Substitutions in a minibinder against an RNA polymerase sigma-70 factor

Target, a Barnesiellaceae RNA polymerase sigma-70 factor, or possibly one domain of it: MTLIFHQKDTDIATIFKTSKTGFIQFAYSYLGNMEEAEDAVMDAFIQYWENKDKLDIQINNIKGYIFTILRNKCIDLLELRKYRLQKNEEMYRQMLGEIEINISSLRSCDPSELFSREINQIVNETIDTLPDRTREIFYKRYLEQKSYKSIAENFGISVKGVEFHISKCLNILRKKLKDYL

Starting binder, 70 residues: GMEELERRFPGFFEPDPDLTPEERSARELFLEAAREYLAGPESEEERARKLQRVQKRAIAYLVFVALRRQ

The predicted pose of the binder on its target:
């Protein structure tokens, strides 16, 4: 299904459709305001779109690049809040502390963390759709780290049978995770 | 405790210096869930839910590593 729209890394519409909700949730968790979160996400995509021709083909992770823009926009918004609160009386000191913690957290964020959460979702949703036998074989291989031979003995099938079950699942996952690999 | 998690997830806590940034982040998600599990919930329902998160993050981490190294 998603493969129909799988073209080059420059397919911004596909990236927007698949990333928008996660990016908005990320921004909202720091900004606490849905309108600002949505605006920051849209601005990040617009900024990429306006500059894409200048960035050249060397950008291999367009989603990660857009996330970096979004992260920086969230930092800028929080810095502005911090500046405004510093002009007020001491009763806003707790709010300044929370903003500073959030700015520090954002500065340590990178696209790898956002992608790892999406990878987690894709892997586990896919595993949940597998036939029970295939899922059990996959769990023994990857959670219990059993050898193919040990798994084959446990399930009463050939080693090549185990290889088939594992390869089939990995091929499905490879297709679904193509943009993250 | 920690001994329980090491039995359930053999080799997951061993360092791996060859991880890419994405793989390292996936491992950190697993470790985060493991720390929350070890912090000790009061109810069995909470304990089971936290263990399920550890399992889900563990398998995603190793599958992603396997896909990149094959």

The site is mostly helical. The binder's helix 3 lies across a largely nonpolar target surface that includes I119, V123, I127, F138, Y142, L170 and L173. Helix 2 meets the more polar stretch from target S112 to R117, and a binder loop reaches target Q145. All structures and outcomes here are computed predictions, not measurements. Each design is built on the running best, initially the starting binder, and compared with it.

1. L67E puts a negative charge on helix 3, where the leucine rests against target L170, L173, R174 and L181. The design ranks worse, and its placement on the target is uncertain. A carboxylate probably suits the three leucines poorly, even with an arginine nearby.

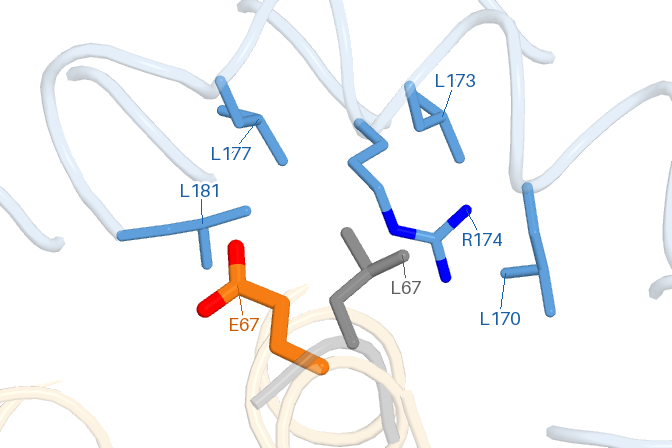
L67E overlaid on the earlier pose near target L170, L173, R174 and L181, with the old side chain gray, the new one orange and target residues blue. In every panel, a dashed line is a polar contact in that particular model; the text counts only contacts that most of the models share.

2. K56R exchanges one positive residue for another on helix 3. The lysine lies against target N124 and shares a backbone hydrogen bond with it. This design scores below the running best. No reliable complex emerges, so contacts cannot explain the cost of so conservative a substitution.

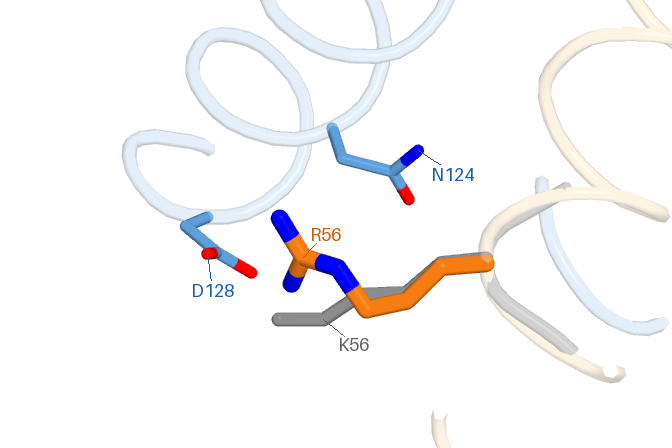
K56R overlaid on the earlier pose, with target N124 and D128.

3. L67K tries a positive charge in place of the leucine that meets target L170, L173, R174 and L181. It ranks worse, with no dependable binding geometry. Lysine would bring charge among nonpolar side chains and close to R174, both plausible penalties.

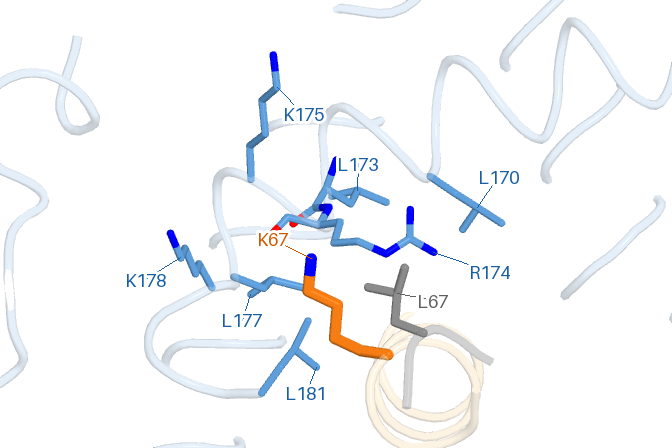
L67K overlaid on the earlier pose, with target L170, L173, R174 and L181.

4. A58F adds an aromatic ring to helix 3, where the alanine only grazes target L143. The result scores below the running best and cannot be placed with confidence. There may be too little room for a ring at this edge of the interface.

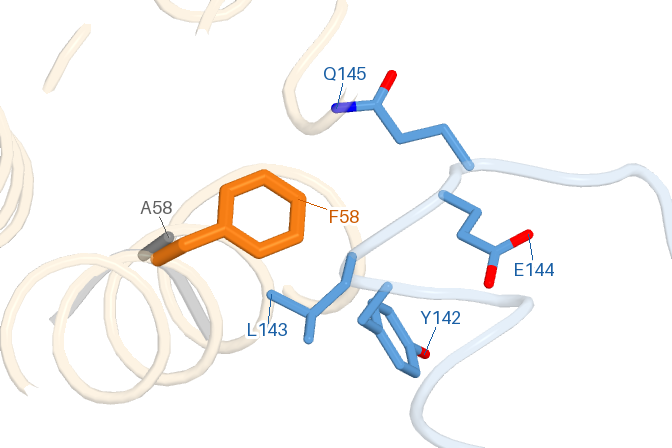
A58F overlaid on the earlier pose, with target Y142 through Q145.

5. L29A shortens a helix 2 side chain that leans on target S116 and R117. The design ranks worse, and how it sits is unclear. Alanine probably cannot cover the surface that leucine does, which may include the hydrocarbon part of the arginine.

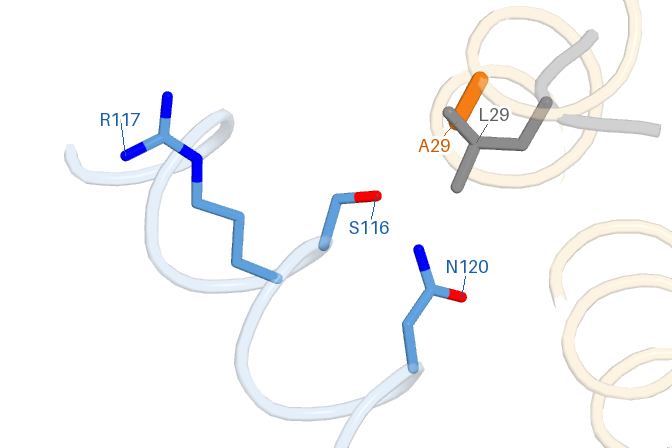
L29A beside target S116, R117 and N120.

6. L67F offers a larger nonpolar side chain to the leucine's partners, target L170, L173, R174 and L181. It scores below the running best, without a trustworthy model of the complex. Shape seems to matter here as well as hydrophobicity.

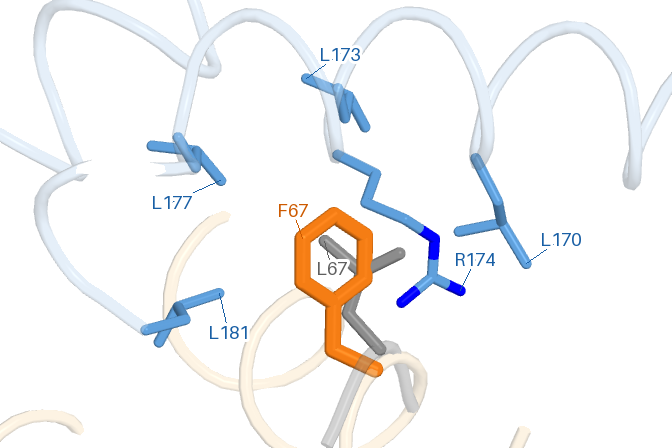
L67F among target L170, L173, R174, L177 and L181.

7. V63W places the largest side chain on helix 3, where valine nestles against target V123, F138 and Y142. This ranks worse. The new contacts are uncertain, but an indole would likely crowd the space between the helix and the two target rings.

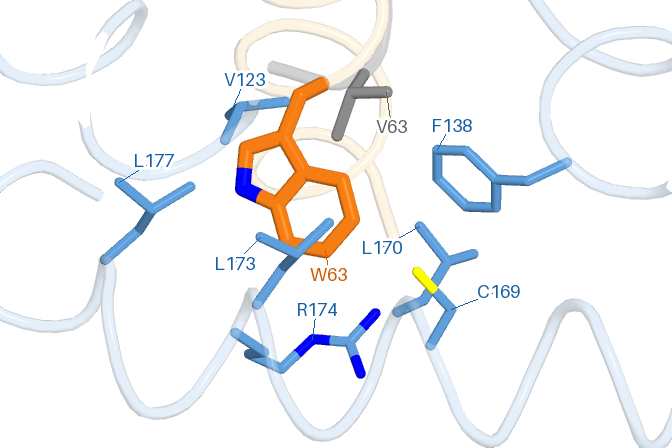
V63W overlaid on the earlier pose, with target V123, F138, L170 and L173.

8. S25Q lengthens a polar residue on helix 2. The serine touches target S112 and hydrogen-bonds to S116 and to the backbone of S112 and E113. Glutamine scores below it and leaves the binder's position unresolved. It is probably too long to reproduce those close bonds.

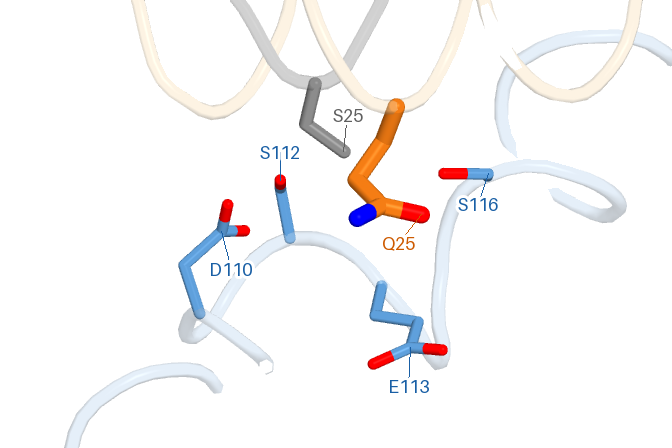
S25Q beside target D110, S112, E113 and S116.

9. E22L replaces a helix 2 glutamate that only brushes target S112 and S116. The design ranks far better and becomes the running best. L22 settles against target S112, F115, S116, I119 and Y180, while binder V63 loses contact with target V123. The gain may come from removing a charge beside a partly nonpolar patch, from the added packing, or from both.

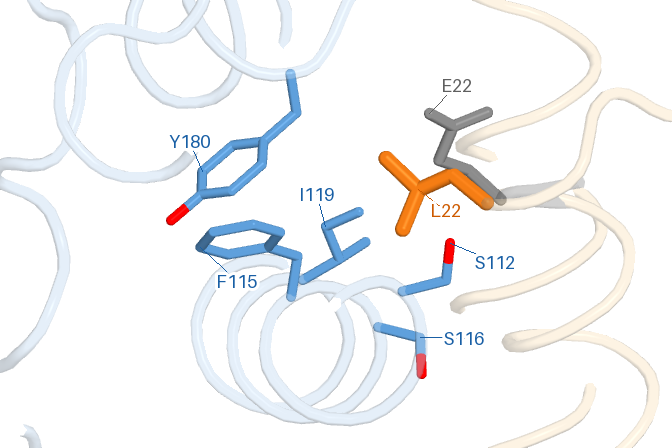
E22L with target S112, F115, S116, I119 and Y180.

10. L67D, made with E22L in place, presents a short acidic side chain where leucine contacts target L170, L173, R174 and L181. It scores far below the running best, and no credible arrangement is predicted. Aspartate likely gives up nonpolar contact while paying to bury a charge.

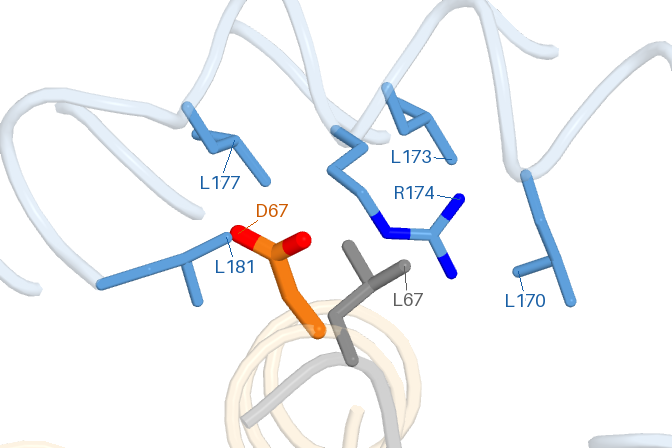
L67D overlaid on the earlier pose, with target L170, L173, R174 and L181.

11. K56R returns, now alongside E22L, with the lysine still touching target N124 and sharing its backbone hydrogen bond. The design ranks better, and E22L/K56R is carried forward. Arginine keeps both interactions and adds a salt bridge to target D128, the likely source of the gain. Since the same substitution ranks worse in design 2, the bridge may pay off only when the binder is already well seated.

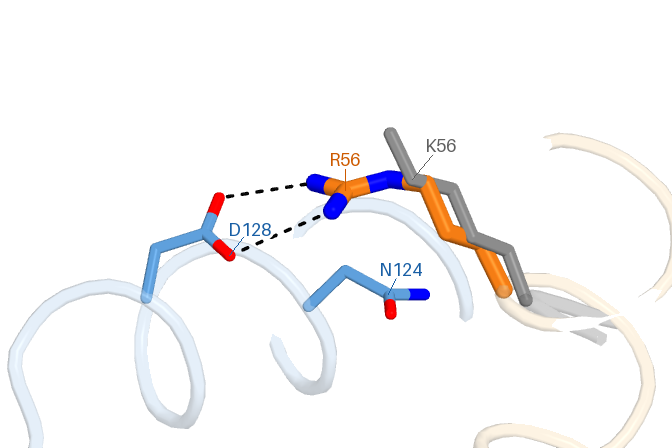
K56R beside target N124 and D128.

12. I59F enlarges a helix 3 residue surrounded by target I127, F138, Y139, Y142 and L143. It ranks far worse, with no reliable placement. The pocket probably fits the branched isoleucine too closely to accept a rigid ring, despite its aromatic lining.

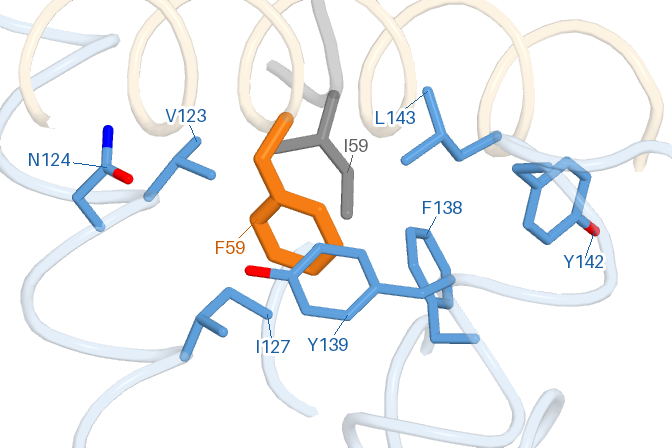
I59F among target I127, F138, Y139, Y142 and L143.

13. L62A trims a helix 3 leucine that lies against target Y142 and Q145. This scores above the running best, which becomes E22L/K56R/L62A. Alanine hardly reaches Y142, and binder P10 trades its backbone hydrogen bond with target Q145 for a packing contact. The contacts do not clearly explain the gain, though less bulk may let the neighboring loop settle.

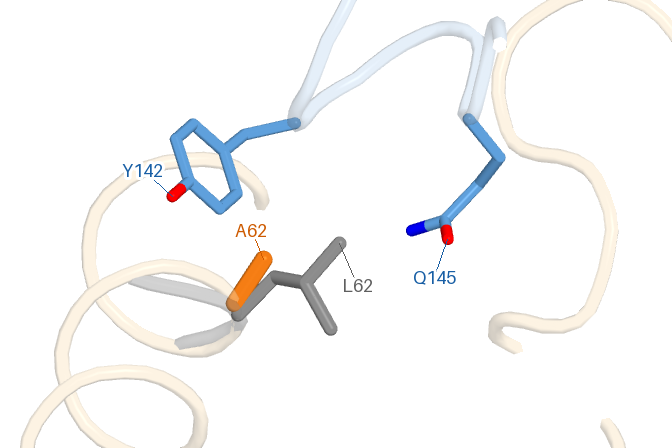
L62A beside target Y142 and Q145.

14. L67F is tried on this background, where leucine still meets target L170, L173, R174 and L181. The design ranks worse. Phenylalanine retains those partners and reaches target L177, but binder L22 loses target Y180. The ring may shift the binder enough to disturb packing elsewhere.

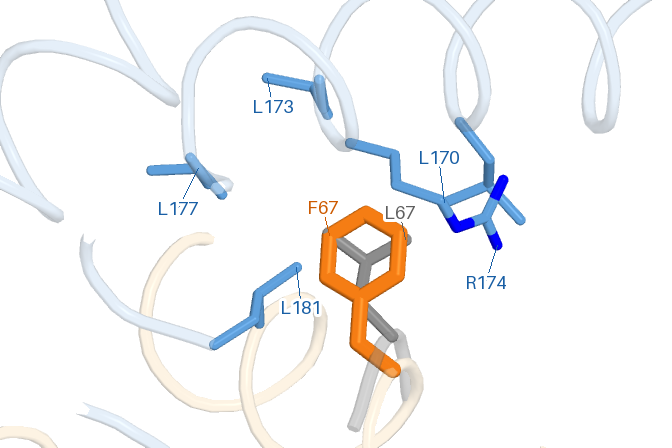
L67F with target L170, L173, R174, L177 and L181.

15. F64L removes a helix 3 ring that contacts target I119, Y180 and L181. It ranks about the same and is not kept. L64 holds only I119. Binder V63 gains target V123 and L173 but loses Y142, while binder L22 loses target Y180 and binder L67 loses target L173. Redistributed packing may offset the smaller side chain.

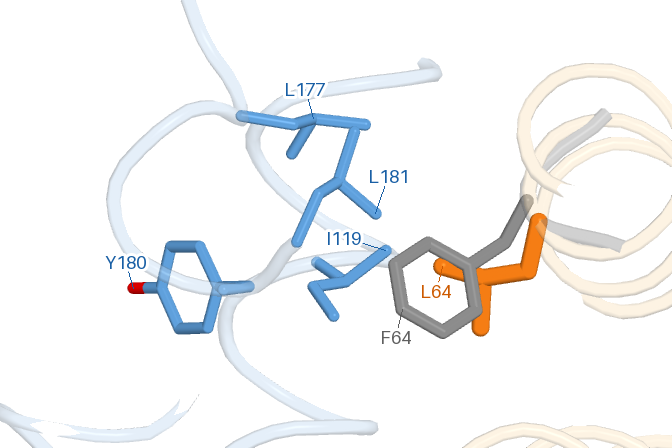
F64L near target I119, L177, Y180 and L181.

16. A66S adds a hydroxyl to a helix 3 alanine resting on target Y142. The design scores about level with the running best, so alanine stays. Serine makes the same contact, suggesting that either small residue fits.

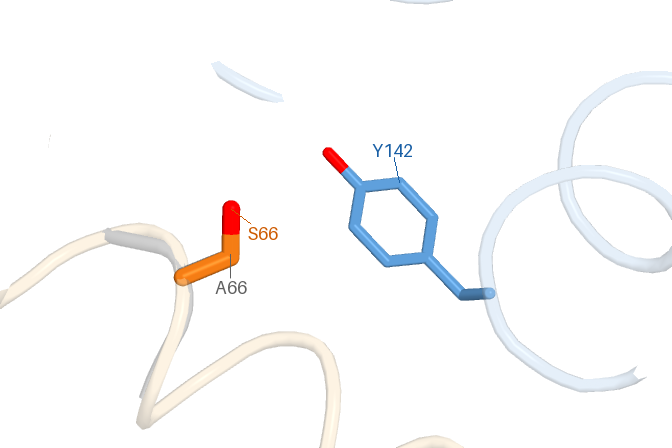
A66S beside target Y142.

17. L22T puts a smaller, polar residue where leucine spans target S112, F115, S116, I119 and Y180. The ranking is essentially unchanged, and leucine is retained. Threonine packs against F115 alone and forms a backbone hydrogen bond with S112. That bond may compensate for lost packing, or much of the benefit of E22L may lie in removing glutamate.

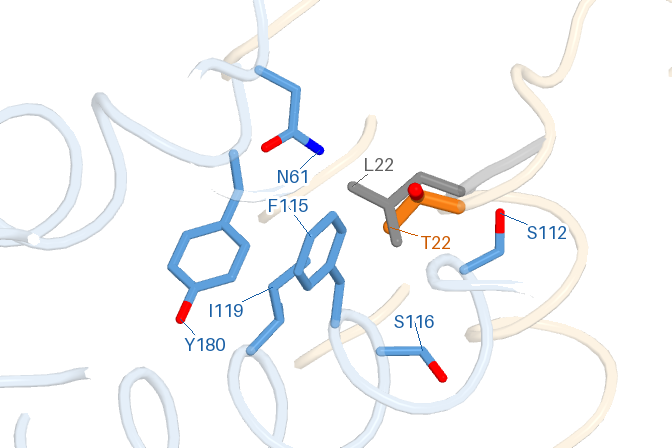
L22T with target S112, F115, S116, I119 and Y180.

18. S25M replaces the helix 2 serine that hydrogen-bonds to target S116 and the S112 backbone. It scores far below the running best. Methionine touches S112, E113 and S116 but makes neither bond, although binder L22 and A26 gain backbone hydrogen bonds to target S116. Together with S25Q, this suggests a need for a short side chain that can hydrogen-bond.

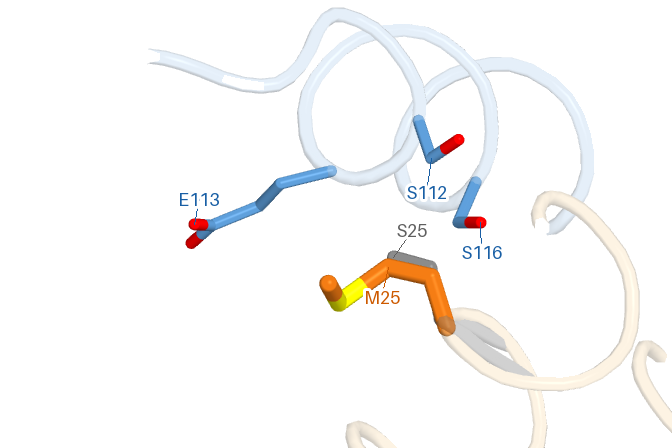
S25M beside target S112, E113 and S116.

The best design overall, E22L/K56R/L62A, ranks far better than the start and has a confidently predicted interface: GMEELERRFPGFFEPDPDLTPLERSARELFLEAAREYLAGPESEEERARKLQRVQRRAIAYAVFVALRRQ

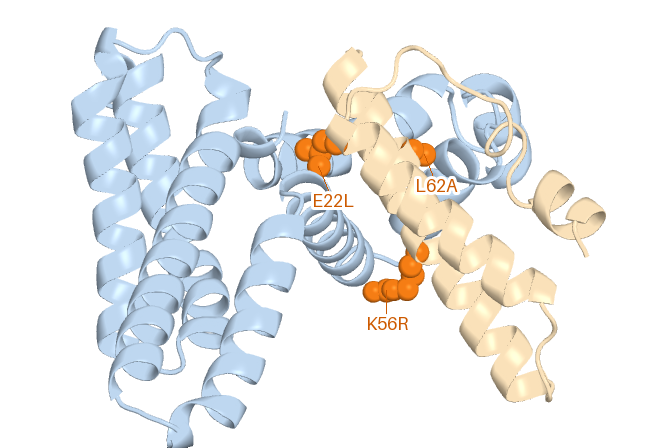
The final complex, with the target pale blue, the binder pale orange and the E22L/K56R/L62A side chains as orange spheres.

The predictions favor a binder whose helix 3 presents closely fitted aliphatic side chains: I59 in the pocket around target F138 and Y139, V63 against target F138 and Y142, and L67 among target L170, L173 and L181. They disfavor the aromatic replacements tried at these positions and at binder position 58, as well as either charge at 67. Nearby, binder position 64 accepts phenylalanine or leucine, 66 accepts alanine or serine, and 62 does better with alanine than leucine.

On helix 2, predicted binding is best with serine at 25 rather than a longer residue, leucine at 29 rather than alanine, and an uncharged leucine or threonine at 22. With L22 in place, the models also favor arginine at binder position 56, within reach of target D128.